A phenylalanine on a helix of the target, an HTH tetR-type domain-containing protein, lay beneath the C-terminal end of a 74-residue minibinder, with an arginine to either side. Nothing here was measured at the bench: the structures and the changes in binding all came from computation.

Target sequence: MTSKPNPAPAARERGRPRNFNIDEALDSAMIVFRQKGFHAASIADLGEAMNLTAGSIYKAFQDKRSLFLRVFERYILLRNVDLRARLQQYPTGRARIAELLQFYLDSASEIEGRRGCLVVGSTVELQTLDEELSQLVREAVLRNRNFLTSLVEQGQEDGSISPRLDADTAAGLLLCVAFGMRVVGKIQDVTNGKETINMVLSILD

Starting binder sequence: MTREERIAAITELAREVYREMYGRNDNFILSALTAPVIAAYRAEYGDDADGAEVLREIRAIAAEVYFANYNPGF

Predicted starting complex, target first:
Amino acid sequence: MTSKPNPAPAARERGRPRNFNIDEALDSAMIVFRQKGFHAASIADLGEAMNLTAGSIYKAFQDKRSLFLRVFERYILLRNVDLRARLQQYPTGRARIAELLQFYLDSASEIEGRRGCLVVGSTVELQTLDEELSQLVREAVLRNRNFLTSLVEQGQEDGSISPRLDADTAAGLLLCVAFGMRVVGKIQDVTNGKETINMVLSILD
Amino acid sequence: MTREERIAAITELAREVYREMYGRNDNFILSALTAPVIAAYRAEYGDDADGAEVLREIRAIAAEVYFANYNPGF
């Protein structure tokens, strides 16, 4: 069964040979890159996870670098779809930040936690990535900071967040917390998650 | 203009401004959208059409447009 989701921002070059499902292959490679990072993930590791020969990987994706780019973009796309659906249910900037922190706690739990975050892991590898890969990672992290700044700004406008905070500073701290959850989540689940979120949210008072 | 008509007008302006900004730079914060939406509203409906309530509506609608369209990297 081939599954080829093609959301509006996705690349139109997602067509693939009929003998395997490209999206499933990307999802399998994603687990490897989340666990090992770009450099430590070998073509052999990827082939085993994707159930493809090295030749098939090269034919479909050209090289490990191009495969990683597509995996990174897919990771962000899938998470954005989920996050947007969760946040649209809440009316205030504060409630949306609370839900974003819950989204990160869920992601930091159990098997998903142990697998790690592709964005966080790539940030750790940043200085060893080539210029195009490192730019992709920098832009993702900058987008994350800008999104958090915008949520704080929304909360300041709707009265749910103190108007006296510097929004960019608060966003930077929240980003550190969210990324830290994914780092620690590779080791263990966060205990008392609801209390953790409430304690973090108090910085917005 | 009725409040309903005003909400629709602001929404269309916010979407248009967002598309223009996205075409130049797809990485900006909410407040960077709000200022040009206010300016576009004033250009279309006049400076005397945007009291405190209208400005609150513009900011709220700009936020909805922003979060419906902005793609973070989480």

In the starting model, the binder's helix 3 and terminal loop covered this residue, Phe147, and reached the target's Arg84 and Arg143. An earlier loop and the start of binder helix 2 ran along the target helix from Leu142 to Gln154. Each variant was made from, and compared with, the parent sequence, meaning the best design up to that point. All replacements were in the binder.

## Variant 1: A68D

Ala68, in helix 3, hydrogen-bonded through its backbone to the target's Arg84. Aspartate was predicted to be tolerated, with no gain, and was not kept. The bond persisted, as suits a main-chain contact, but the new carboxylate formed no salt bridge with the arginine.

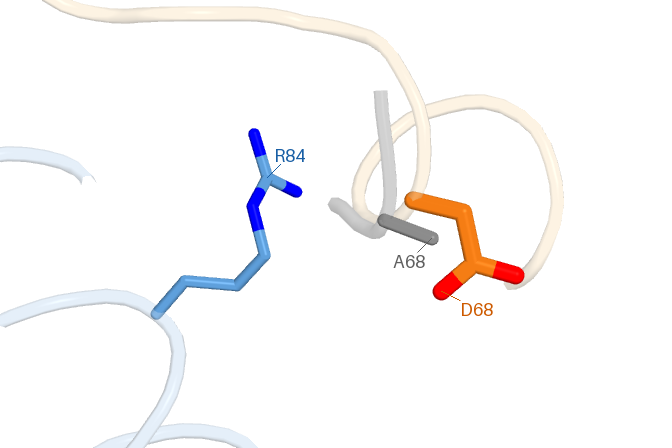
A68D beside target Arg84, with the old side chain in gray, the new one in orange and target residues in blue. These views use one predicted model apiece and draw its polar contacts as dashes; the text goes by what most predictions agree on, which may be fewer bonds.

## Variant 2: F74A

The terminal Phe74 rested against the target's Leu83, Leu100, Tyr104, Asn144, Phe147 and Leu148, while its backbone bonded to Arg79, Tyr104 and Asn144. Alanine was predicted to weaken binding severely. The binder could no longer be placed reliably, probably because a methyl group left this largely hydrophobic pocket unfilled.

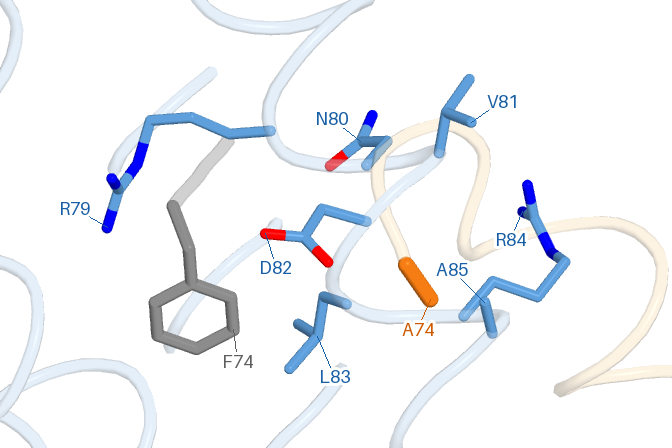
F74A overlaid on the parent's pose, near target Arg79, Asn80, Leu83 and Arg84.

## Variant 3: F67W

Phe67, in helix 3, lay against the target's Phe147, Ser150, Leu151 and Gln154, with a backbone bond to Arg84. Tryptophan was expected to hurt badly. It kept these contacts and added a hydrogen bond to Gln154, but binder Leu30 lost its contact with that glutamine. The larger, partly polar ring may have crowded the site.

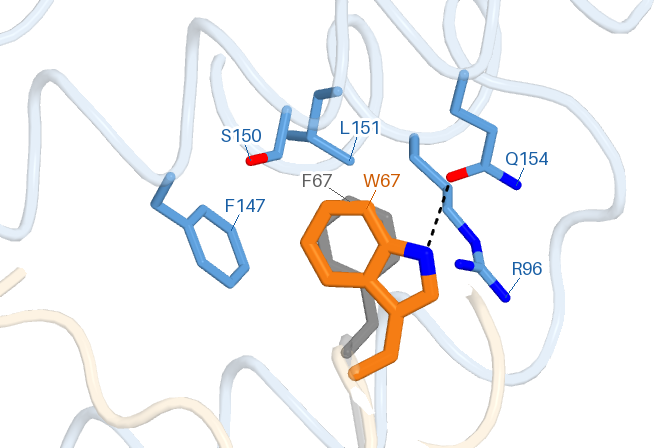
F67W among target Arg96, Phe147, Ser150, Leu151 and Gln154.

## Variant 4: I29V and F74A

Ile29, in the loop before helix 2, touched the target's Asn146 and Thr149; it was shortened together with the pocket-filling Phe74. The pair was predicted to be highly damaging, and no dependable complex emerged. F74A had done the same alone, so the effect of I29V remained unknown.

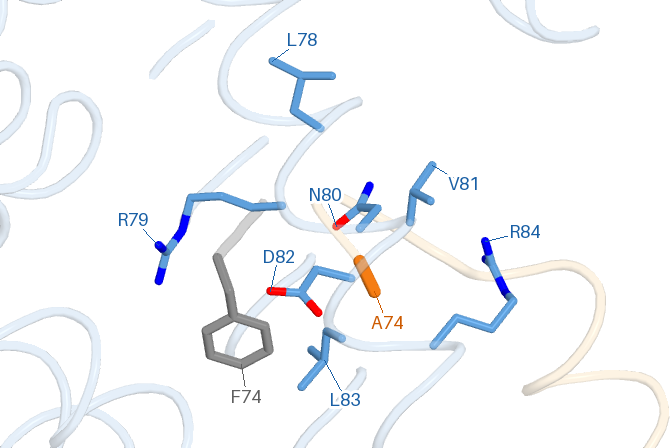
F74A overlaid on the parent's pose, beside target residues Leu78 to Arg84.

## Variant 5: L30E and A68Q

Leu30, in helix 2, contacted the target's Ser150 and Gln154 and made a backbone bond to Ser150, while Ala68 bonded to Arg84. Together the replacements were predicted to weaken binding sharply, leaving the binder's position uncertain. A glutamate near the target's Glu153 was a plausible cause, since position 68 had accepted aspartate, but neither replacement was tested alone.

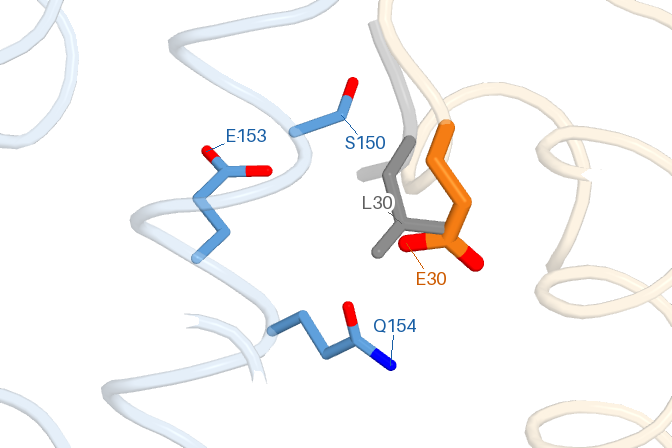
L30E near target Ser150, Glu153 and Gln154.

## Variant 6: P72Q

Pro72, in the terminal loop, sat against the target's Asn80 and Phe147, with a backbone bond to Asn80. Glutamine was expected to hurt greatly, and the model settled on no convincing arrangement. Proline's compact ring restricts the backbone and may have held the tail in shape for the pocket.

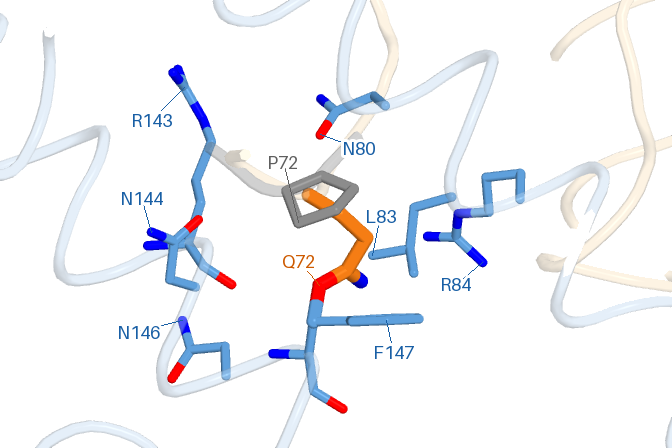
P72Q near target Asn80, Arg84, Asn144 and Phe147.

## Variant 7: N27I

The loop residue Asn27 touched the target's Leu142 and Arg143 and hydrogen-bonded to Asn146. Isoleucine was predicted to leave binding about the same and was not retained. It lost the hydrogen bond but lay against Glu139 as well as Leu142 and Arg143, so added packing may have offset the loss.

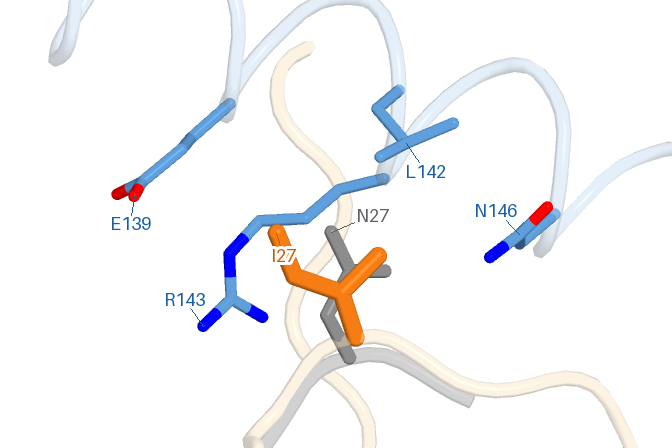
N27I beside target Glu139, Leu142, Arg143 and Asn146.

## Variant 8: P72Y

Pro72, the neighbor of target Asn80 and Phe147, was next replaced with tyrosine. This was predicted to weaken binding, though less than glutamine. Tyrosine kept proline's contacts, reached Leu83 and Arg84, and bonded to the Arg84 backbone, while binder Asn71 lost its hydrogen bond to Arg84. The extra packing perhaps only partly compensated for a looser, rearranged loop.

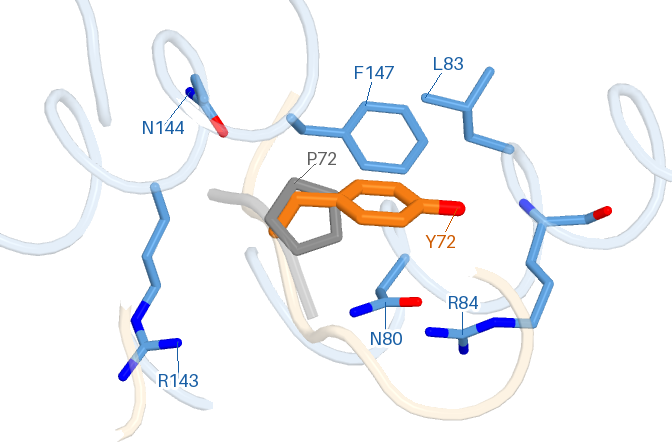
P72Y among target Asn80, Leu83, Arg84 and Phe147.

## Variant 9: N71W

Asn71, in the terminal loop, hydrogen-bonded to the target's Arg84. Tryptophan was predicted to be very damaging. Its ring lay against Leu77, Asn80 and Val81 and its backbone bonded to Arg143, but the Arg84 bond disappeared. A small polar partner for the arginine apparently suited the site better than a bulky ring.

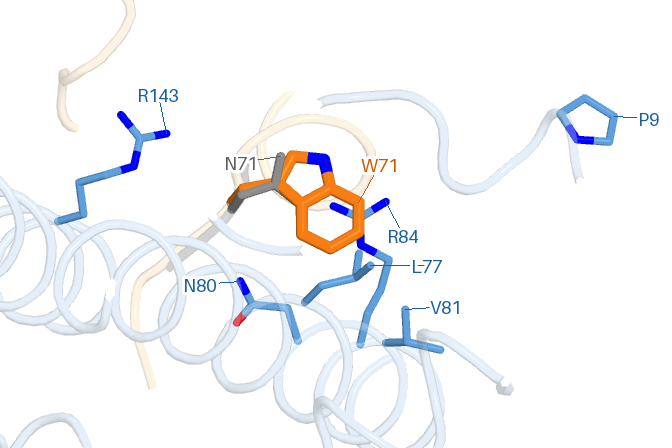
N71W near target Leu77, Asn80, Val81, Arg84 and Arg143.

## Variant 10: A32D

Ala32, near the start of helix 2, had no consistent contact with the target. Aspartate was predicted to strengthen binding, and this variant became the parent sequence. Asp32 also stayed clear of the target, so contacts did not explain the gain. Acidic residues often stabilize the N-terminal end of a helix, which may have applied here.

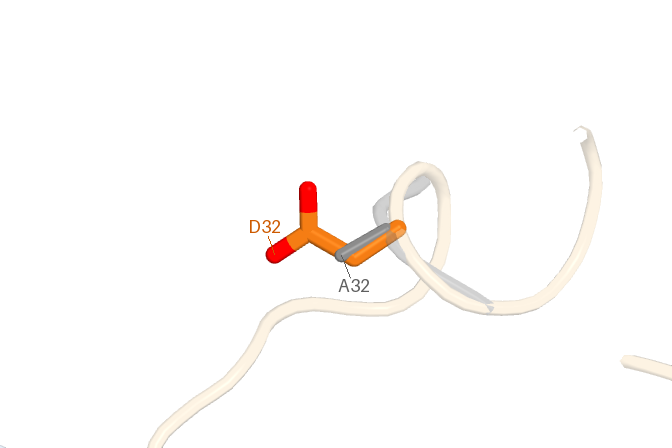
A32D, with no target residue close enough to be drawn.

## Variant 11: F67Y

Tyrosine added a hydroxyl to Phe67, the ring lying against target Phe147, Ser150, Leu151 and Gln154. Binding was predicted to weaken substantially. Tyr67 hydrogen-bonded to Gln154 and the Ser150 backbone but no longer packed against Gln154. As with tryptophan, new polar bonds seemed not to repay the cost of a larger side chain.

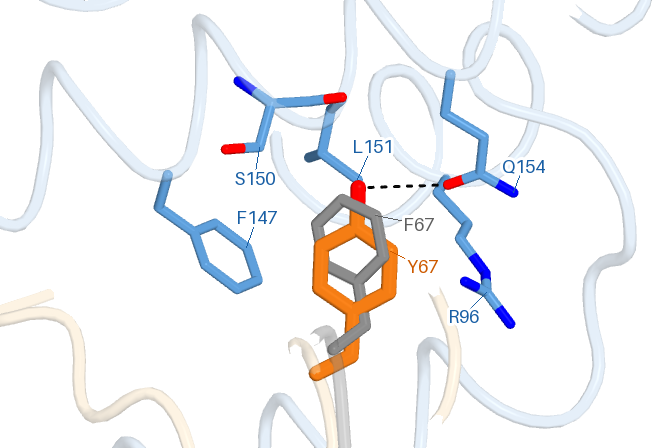
F67Y among target Arg96, Phe147, Ser150, Leu151 and Gln154.

## Variant 12: F74L

Phe74, which reached the target's Leu100, Phe147 and Leu148 in the pocket, was replaced with leucine. The change was predicted to be neutral, and the parent sequence stood. Leu74 gave up those contacts and the Tyr104 hydrogen bond, settling against Arg79, Asn80, Leu83, Phe103 and Tyr104. Binder Tyr70 gained a bond to the Arg143 backbone, and Asn71 touched Asn80. The pocket appeared to need more bulk than alanine offered, but not an aromatic ring.

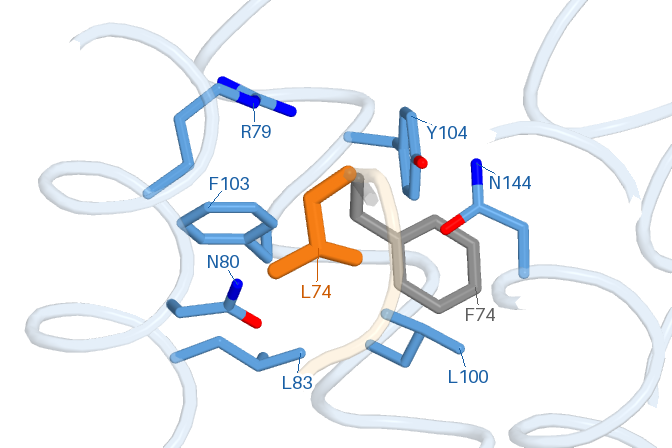
F74L among target Arg79, Asn80, Leu83, Phe103 and Tyr104.

## Variant 13: Y22E and F74V

Tyr22, in helix 1, made no lasting target contact, whereas Phe74 occupied the pocket by Leu83 and Tyr104. The combination was predicted to be advantageous, and both replacements joined A32D in the parent sequence. Val74 made the same contacts as leucine had, and Glu22 stayed off the interface. Binder Tyr70 again bonded to the Arg143 backbone, while Asn27 left Leu142 and Asp26 approached the like-charged Glu139. Valine was evidently compatible with the pocket, but the gain could not be assigned to either replacement.

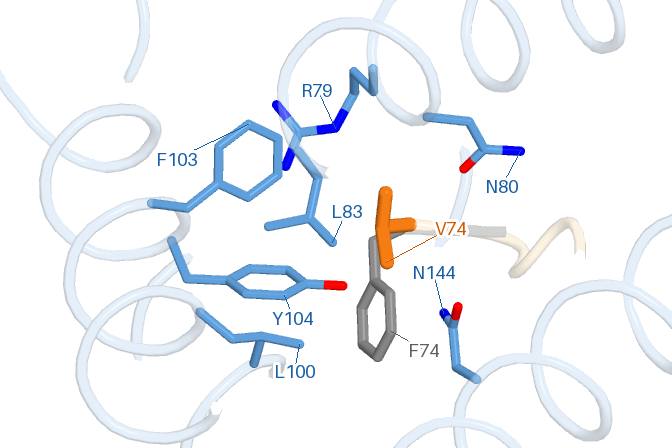
F74V among target Arg79, Asn80, Leu83, Phe103 and Tyr104.

## Variant 14: F67I

Phe67, still against target Phe147, Ser150, Leu151 and Gln154, was exchanged for isoleucine. This was expected neither to help nor to hurt and was not adopted. Ile67 kept Phe147, Leu151 and the Arg84 backbone bond, trading Ser150 and Gln154 for Arg96. Binder Tyr66 gained contact with Phe147, while Gly73 and Val74 lost their backbone bonds to Asn144. A smaller, wholly nonpolar side chain seemed to fit where enlarged rings had not.

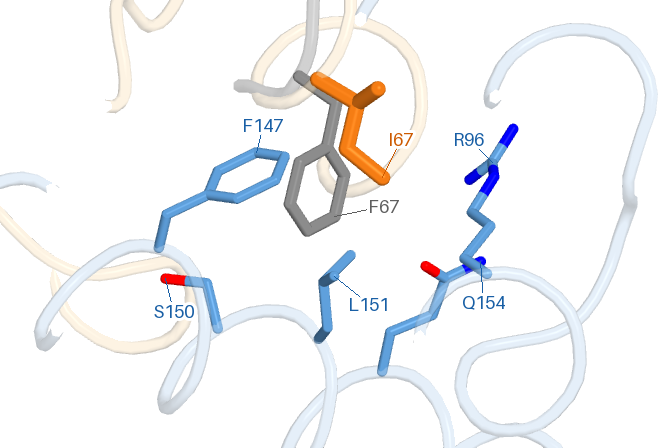
F67I among target Arg96, Phe147, Ser150, Leu151 and Gln154.

## Variant 15: D26L and P72K

The loop residue Asp26 made a salt bridge and a backbone bond with target Arg143, close to Glu139, and Pro72 rested on Asn80 and Phe147. The double replacement was expected to hurt severely and yielded no trustworthy binding mode. Leucine could not form the salt bridge, and lysine put a flexible, positive side chain near the target's arginines. Losing proline might have sufficed, but the effects were not separated.

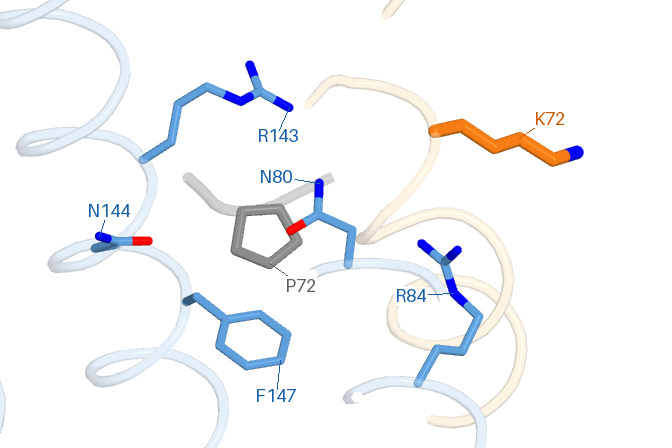
P72K overlaid on the parent's pose, near target Asn80, Arg84, Arg143 and Phe147.

## Variant 16: Y66S and N69Q

In helix 3, Tyr66 packed against and hydrogen-bonded to the target's Ser150, while Asn69 only grazed Arg84. A large loss of binding was predicted, with no well-defined complex. Removal of the tyrosine ring seemed the likelier cause, although no variant isolated it.

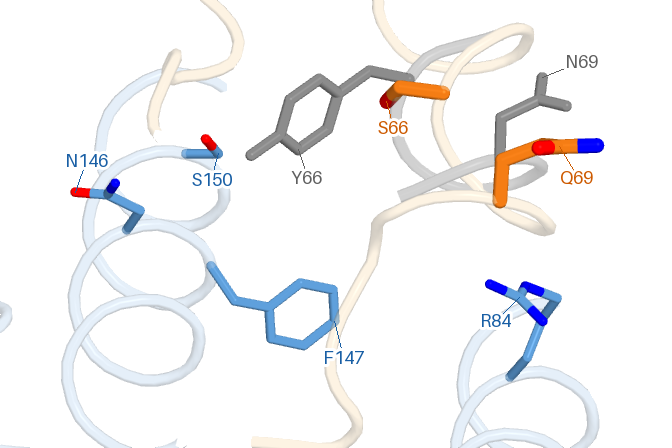
Y66S and N69Q overlaid on the parent's pose, near target Arg84, Asn146, Phe147 and Ser150.

## Final design

The best design was variant 13, carrying Y22E, A32D and F74V. It was predicted to bind more strongly than the starting design, with a confidently modelled interface.

Final binder sequence: MTREERIAAITELAREVYREMEGRNDNFILSDLTAPVIAAYRAEYGDDADGAEVLREIRAIAAEVYFANYNPGV

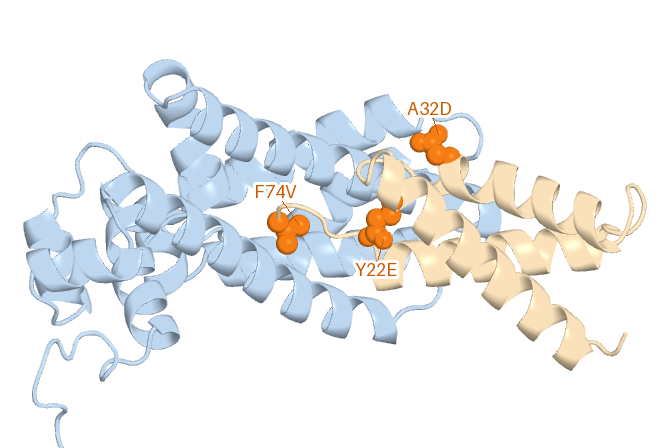
The final complex, with the target in pale blue, the binder in pale orange and side chains differing from the start as orange spheres.

The predictions favored a binder whose helix 3 and tail covered the target's Phe147 and bonded to Arg84. Binder position 74 needed a hydrophobic side chain larger than alanine for the pocket by target Leu83 and Tyr104: phenylalanine, leucine or, alongside Y22E, valine. Position 67 suited phenylalanine or isoleucine against target Phe147 and Leu151, but not tyrosine or tryptophan. Proline was preferred at 72, and asparagine over tryptophan at 71.

Evidence for keeping the binder's Asp26 at target Arg143, and Leu30 and Tyr66 at Ser150, was weaker because it came from paired replacements. Positions 27 and 68 allowed some variation, and both improved variants added an acidic residue away from the interface. The predictions argued against emptying the pocket, removing the tail's proline, or enlarging interface side chains simply to gain contacts.